# Designing an antibody Fv against ribosomal protein L30

The target is 50S ribosomal protein L30 from Candidatus Woesearchaeota.

Target sequence: MAKKKEISEELKLLKEKVKDGKAILGTERVLKQLRLGNLDRIFLASNCPSEVKKDLTINAGLVGATLIDLELSNEELGVLCKKNFFITVLGIVKE

Starting Fv, numbered sequentially along each chain: VH: EVQLEESGGGLVTPGGSLRLSCAASGYDLYDARLSWVRQTPEKRLEWVAFILEVLDLISYPDTVKGRFTISRDDAKNTLYLQMSSLQSEDTAMYYCTRTRSYRKYYWGRGTTLTVSS VL: QAVVTQESALTTSPGETVTLTCRSSTGDGEAARYMNWVQEKPDHLFTGLIGAEAKRLAGVPVRFSGSLIGGKAALTITGAQTEDEAIYFCALNPLSYWVFGGGTKLTVL

Backbone model:
Amino acid sequence: MAKKKEISEELKLLKEKVKDGKAILGTERVLKQLRLGNLDRIFLASNCPSEVKKDLTINAGLVGATLIDLELSNEELGVLCKKNFFITVLGIVKE
Amino acid sequence: EVQLEESGGGLVTPGGSLRLSCAASGYDLYDARLSWVRQTPEKRLEWVAFILEVLDLISYPDTVKGRFTISRDDAKNTLYLQMSSLQSEDTAMYYCTRTRSYRKYYWGRGTTLTVSS
Amino acid sequence: QAVVTQESALTTSPGETVTLTCRSSTGDGEAARYMNWVQEKPDHLFTGLIGAEAKRLAGVPVRFSGSLIGGKAALTITGAQTEDEAIYFCALNPLSYWVFGGGTKLTVL
């Protein structure tokens, strides 16, 4: 049984990847890259709409990407990423 | 399950200092929205400190800015409120809180501060 | 500086539907996203009822519901019970601060 990474470690990784320009922001852009198999993991804000979460869960499962539900809201995730807009979905590019 | 327990309240003379503690069981404080809220003898609720460490956010209302400091000790999973230059209007029951937008809010049972000569 | 205003007291009876209101001096968008409702019972027992976007928080009885209309928030108790006698605070809680209303004392007779 694989151990889950602690959420604080995932958030620190998220901050690093955003700083390095290796994050894809926004639902449509993430879904596109996810379907192409280009994402290692995706992060969902706590207020992500259920229909969006369902679609992303299905697509992440098909390509083997990790899906992480955050406690942060889309406003808080926007602040984390240093953006002046809300971010509902974020993906991390494969190396 | 989250539990919050405040301690450190007491009787202080004007101009004094006191540190309140809030023991949090079982949770990582890094992404937790944590606040100190006080209820005055007139039953008014007033926010006095906020921290959300993952966003590098710490804030205070003007009424306490410069006198109160919120901090964390991750090893002890404990939130602190350091208070200085205390005056009679700081007399209140002090609560620590943890909030999530769509989840259960957690409030402690409070600890009492009385500032009196 | 935001101001949150509530009724000071309301009286209802068991089984009745009662609505508490809350007005914020901030604009419609901020009030709609960030108004919260918290219940205080003796002795100093605080319980969150309604969170962001008028969502009922986990574990809260379904008789409590929230709504948002512009700068106004409302807490409706459908079928009030005697144990609902309490003080209800409305609070603006955006990213990094709280602004509380003065609280509404609900009496259930």

All structures and binding changes here are computed predictions, with no measurement to confirm them.

## CDR-H2 and the surrounding loops

Problem: Is the VH L52M mutant predicted to bind more tightly than the starting design?

Solution: Yes, more tightly. Methionine, in CDR-H2, rests against target E76 as leucine does. VH V54 leaves target L72, but VH S101 gains a hydrogen bond to target E76, and VL Y34 and L95 pack against target E75 and V79, respectively. The flexible side chain may let its neighbours settle. This becomes the running best.

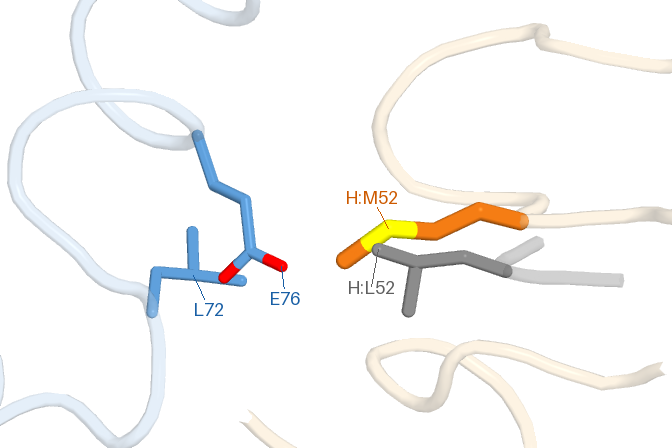
VH L52M beside target L72 and E76, with the old side chain gray, the new one orange and target residues blue. Here and below, any dashes link polar atoms that lie close in one sampled model; the text follows the consensus of the predictions, so the two can differ.

Problem: Should VH G26W be avoided?

Solution: Not necessarily; it is predicted to be neutral. Glycine and tryptophan both just graze target K4, so the extra bulk in CDR-H1 seems to find no use. The edit is not kept.

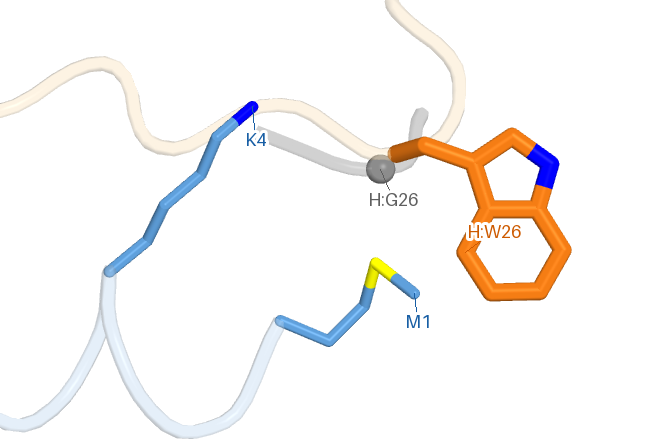
VH G26W with target M1 and K4.

Problem: Does the VL L95A mutant lose predicted affinity?

Solution: Yes, a great deal. The CDR-L3 leucine lies against target E76 and V79, whereas alanine holds no lasting contact. Hydrogen bonds from VH S101 to target E76 and VH Y102 to target N47 also vanish, suggesting that leucine helps brace CDR-H3. Leucine stays.

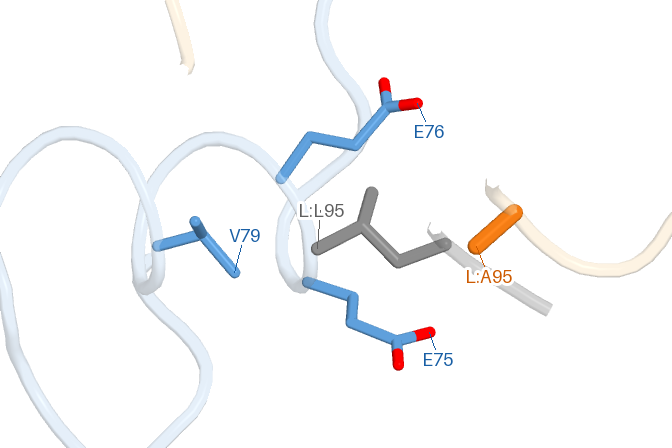
VL L95A with target E75, E76 and V79.

Problem: Which way does predicted affinity move with VH V54M?

Solution: It stays about level. This CDR-H2 position keeps its contact with target L11 and backbone hydrogen bond to target K15, and methionine also reaches target L72 and L80. Losing the VH Y30 contact with target S8 and the VH S101 bond to target E76 may cancel that gain. Valine stays.

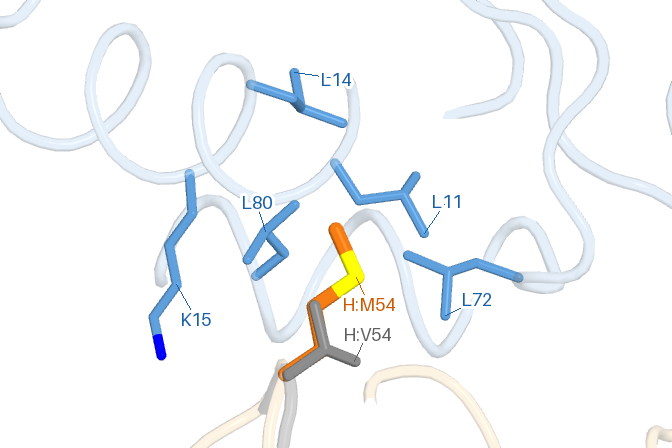
VH V54M among target L11, L14, K15, L72 and L80.

Problem: Assess whether VH Y27T is likely to gain or lose affinity.

Solution: It is predicted to gain. Yet threonine gives up the CDR-H1 tyrosine's packing against target K4, and VH D28 loses its hydrogen bond to target S8. The contacts do not explain the improvement. This is the new running best.

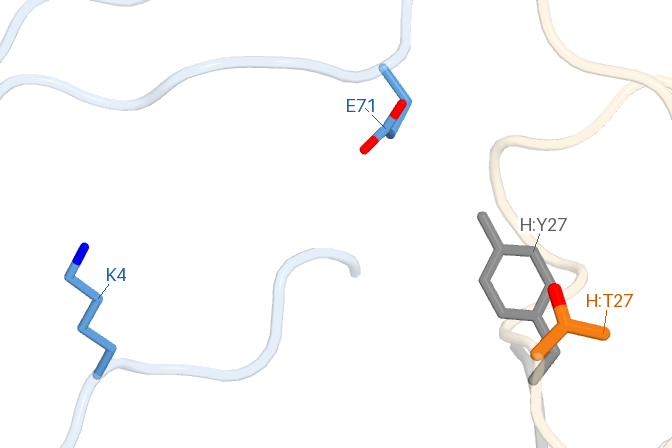
VH Y27T with target K4 and E71.

## CDR-H3 and target E71

Problem: True or false: with VH R100N + VH R103N + VL R33Q, the Fv is predicted to bind less well than the running best.

Solution: False; it is predicted to bind better. In CDR-H3, N100 replaces packing against target E71 with a hydrogen bond to its backbone. N103 trades a salt bridge to E71 for a hydrogen bond, while VH R98 gains a salt bridge there. VL position 33, in CDR-L1, remains marginal. VH D28 and M52 pick up target I7 and L72, respectively, though VL L95 eases off target E76. Shorter polar side chains may fit better around E71, but no single edit can be credited. All three enter the running best.

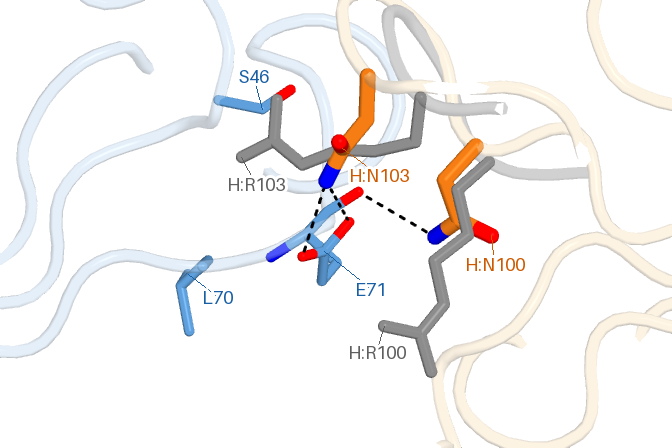
VH R100N and R103N with target S46, L70 and E71.

Problem: Is the VH N100F mutant predicted to bind more tightly than the running best?

Solution: No, less tightly. Phenylalanine leans on target E71 without asparagine's bond to its backbone. The VH R98 salt bridge goes too, as does packing of VH M52 on target L72 and VH Y102 on target S73. The ring probably disturbs this polar network, and it is rejected.

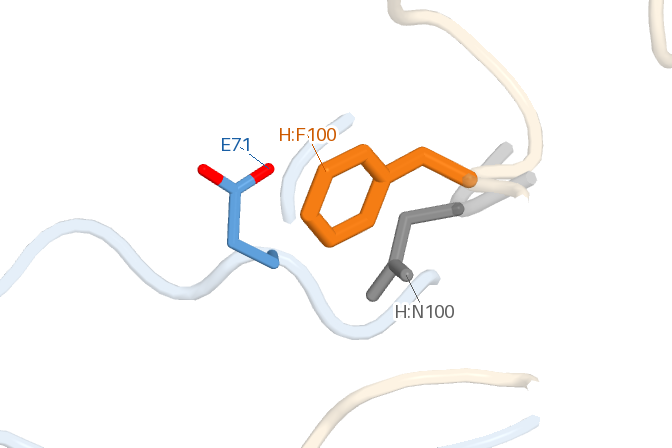
VH N100F beside target E71.

## CDR-H1 and the charged contacts

Problem: Should VH Y30P be avoided?

Solution: Yes, predicted binding drops sharply. The CDR-H1 tyrosine spreads across target S8, L11 and K12 on the N-terminal helix. Proline holds none of them, and VH D28 leaves target I7. The lost ring likely matters, and proline may also distort the loop. Tyrosine stays.

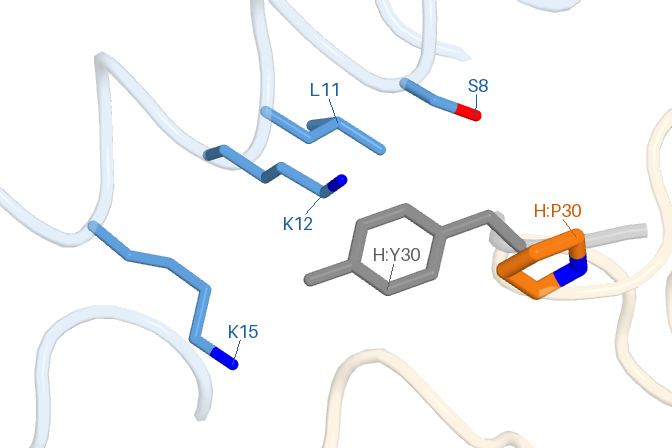
VH Y30P with target S8, L11, K12 and K15.

Problem: Does the VH R33N + VL Q33R + VL L95K mutant lose predicted affinity?

Solution: Yes, heavily, and no reliable bound arrangement emerges. In the running best, VH R33 in CDR-H1 forms a salt bridge with target E76, while both VL residues touch the target only lightly. Removing that charge pair is a plausible cause, but the edits cannot be separated. None is kept.

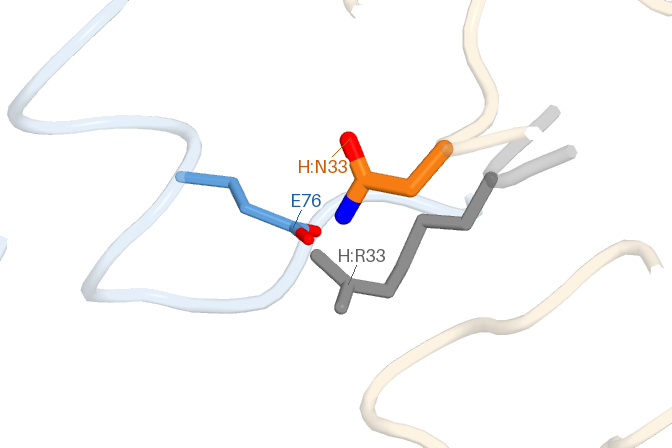
VH R33N laid onto the earlier design's pose, beside target E76.

Problem: Which way does predicted affinity move with VH R33Q + VH D56A + VH S101Y?

Solution: Steeply downward. Q33 offers target E76 a hydrogen bond in place of a salt bridge. In CDR-H2, A56 loses the salt bridge to target K15, and VH V54 loses its backbone bond to that lysine. Y101 reaches target S73 and E76, where serine only brushes target S46. The added packing apparently cannot repay two lost charge pairs, though individual effects are unknown. The mutant is dropped.

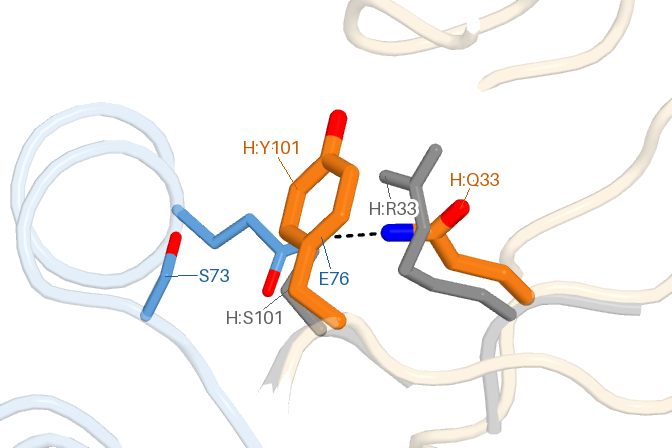
VH S101Y and R33Q with target S73 and E76.

Problem: Assess whether VH V54A + VH R98L + VH S101R is likely to gain or lose affinity.

Solution: It is predicted to lose a great deal, and its placement on the target is uncertain. The edits shorten the valine that meets target L11 and L72, remove the charge paired with target E71, and put arginine at a lightly engaged position. Any of these could contribute, and none is kept.

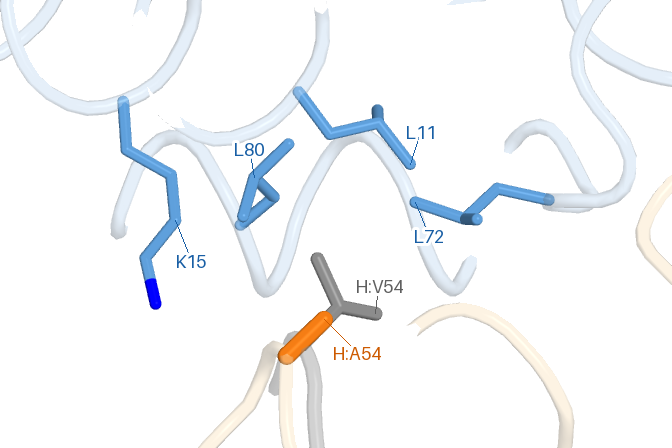
VH V54A laid onto the earlier design's pose, among target L11, K15, L72 and L80.

Problem: True or false: with VH D28P, the Fv is predicted to bind less well than the running best.

Solution: False; it is predicted to bind about as well. Aspartate rests on target I7 and proline on target K4, so this part of CDR-H1 seems to swap one modest contact for another. Aspartate stays.

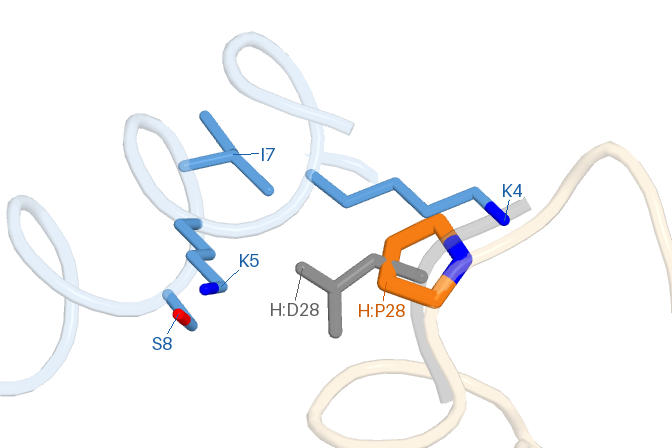
VH D28P with target K4, K5, I7 and S8.

## The hydrophobic patch and its neighbours

Problem: Is the VH L55A + VL Q33D + VL L95V mutant predicted to bind more tightly than the running best?

Solution: No, far less tightly. In CDR-H2, A55 keeps target V79 and L80 but loses E76, and both its backbone and VH D56 engage target K82. VL D33 makes no lasting contact, while VL V95 meets target E75 and V79. VH M52 leaves target L72, and VH Y102 loses its bond to target N47. The interface appears to shift unfavorably, with no one edit clearly responsible. The mutant is dropped.

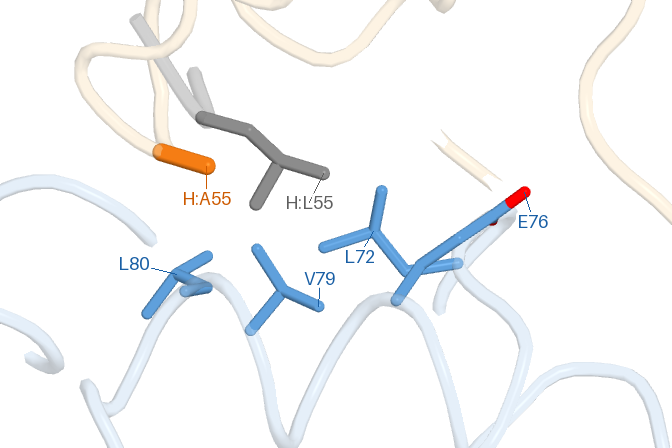
VH L55A with target L72, E76, V79 and L80.

Problem: Should VH N100Y be avoided?

Solution: Yes, predicted binding drops. Like phenylalanine, tyrosine lies against target E71 without bonding to its backbone, and the VH R98 salt bridge and VH M52 contact with target L72 again disappear. An aromatic ring seems unsuitable even with a hydroxyl. Asparagine stays.

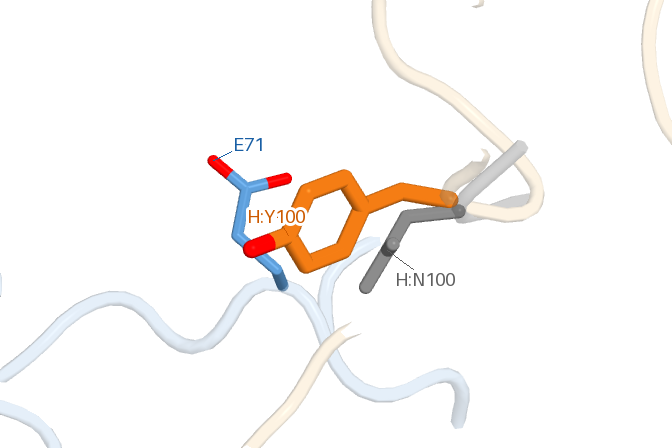
VH N100Y beside target E71.

Problem: Does the VH V54L mutant lose predicted affinity?

Solution: Yes, affinity is expected to fall. Leucine keeps valine's contacts and adds target L80, but VH D28, Y30 and M52 lose target I7, S8 and L72, respectively. Its branched end may crowd the site more than flexible methionine, which was neutral in an earlier design. The edit is rejected.

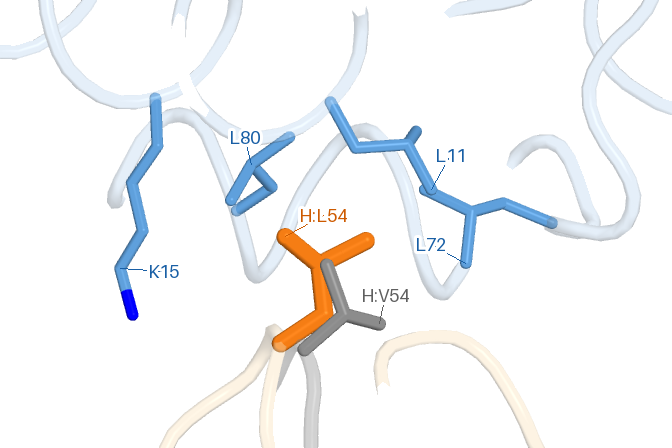
VH V54L among target L11, K15, L72 and L80.

Problem: Which way does predicted affinity move with VH Y30F + VH R98Y + VH Y102I?

Solution: Downward. F30 preserves tyrosine's packing on target S8, L11 and K12. Y98 gives up the salt bridge to target E71, and I102 exchanges target N47 and S73 for S46 and E71. VH N100 loses its bond to the E71 backbone but still bonds to that residue, and VH D31 gains a salt bridge to target K4. The CDR-H3 changes look the likelier cause, though neither is isolated. None is kept.

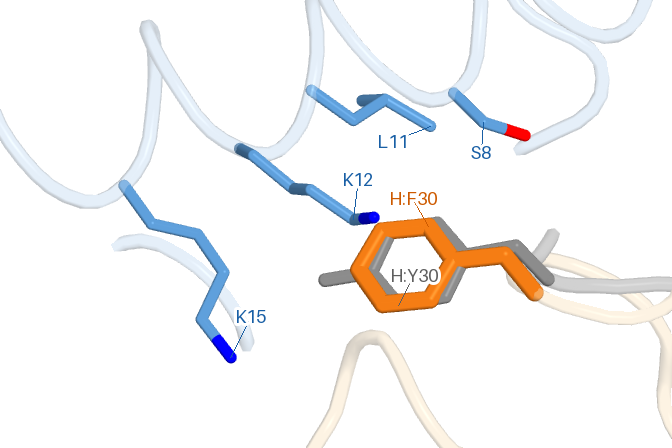
VH Y30F with target S8, L11, K12 and K15.

Problem: Assess whether VH V54T is likely to gain or lose affinity.

Solution: It is predicted to lose. Threonine keeps the backbone bond to target K15 and touches target L80, but lets go of L11 and L72. Although it resembles valine in shape, its hydroxyl probably sits poorly among leucines. Valine stays.

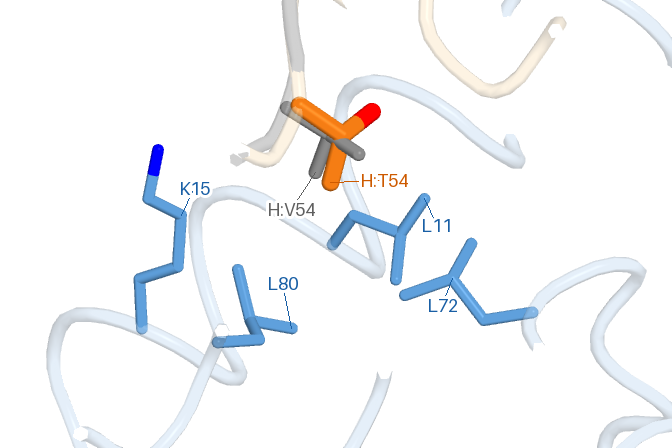
VH V54T among target L11, K15, L72 and L80.

Problem: True or false: with VH D31L + VH V54I + VH L55Y, the Fv is predicted to bind less well than the running best.

Solution: True; predicted binding is far weaker, with no trustworthy bound arrangement. In the running best, D31 and V54 both meet target L11, and L55 covers target E76, V79 and L80. Enlarging all three may overfill the patch, but there are no dependable contacts to confirm this. The mutant is dropped.

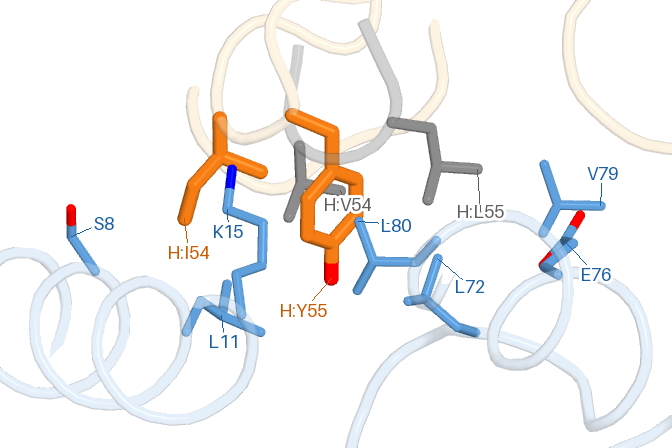
VH L55Y and V54I with target S8, L11, K15, L72, E76, V79 and L80.

## What L30 wants from a binder

The overall best carries VH Y27T + VH L52M + VH R100N + VH R103N + VL R33Q. It is predicted to bind far better than the starting design, with a confidently modelled interface.

Final sequence: VH: EVQLEESGGGLVTPGGSLRLSCAASGTDLYDARLSWVRQTPEKRLEWVAFIMEVLDLISYPDTVKGRFTISRDDAKNTLYLQMSSLQSEDTAMYYCTRTNSYNKYYWGRGTTLTVSS VL: QAVVTQESALTTSPGETVTLTCRSSTGDGEAAQYMNWVQEKPDHLFTGLIGAEAKRLAGVPVRFSGSLIGGKAALTITGAQTEDEAIYFCALNPLSYWVFGGGTKLTVL

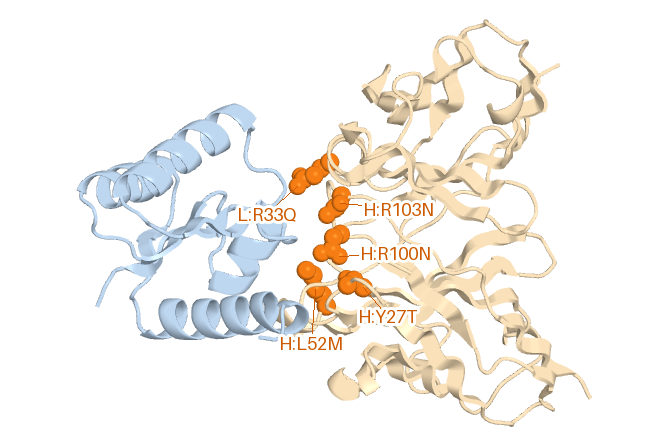
The whole final complex, with the target pale blue, the binder pale orange and side chains that differ from the start as orange spheres.

The predictions favor moderately sized hydrophobic side chains against target L11, L72, V79 and L80: methionine at VH 52, valine at VH 54 and leucine at VH 55. They also favor an aromatic ring at VH 30 across the N-terminal helix, and leucine over alanine at VL 95, although its final contacts are light.

Around this core, the favored design pairs VH R33 with target E76, VH D56 with target K15 and VH R98 with target E71, though these charges were only removed alongside other edits. Asparagines at VH 100 and 103 hydrogen-bond to target E71, VH Y102 to target N47, and VL Y34 to target E75.

The predictions argue against aromatic rings at VH 100, leucine or threonine at VH 54, proline at VH 30, and combinations that remove the salt bridges. Tryptophan at VH 26 and proline at VH 28 appear tolerated but bring no predicted gain.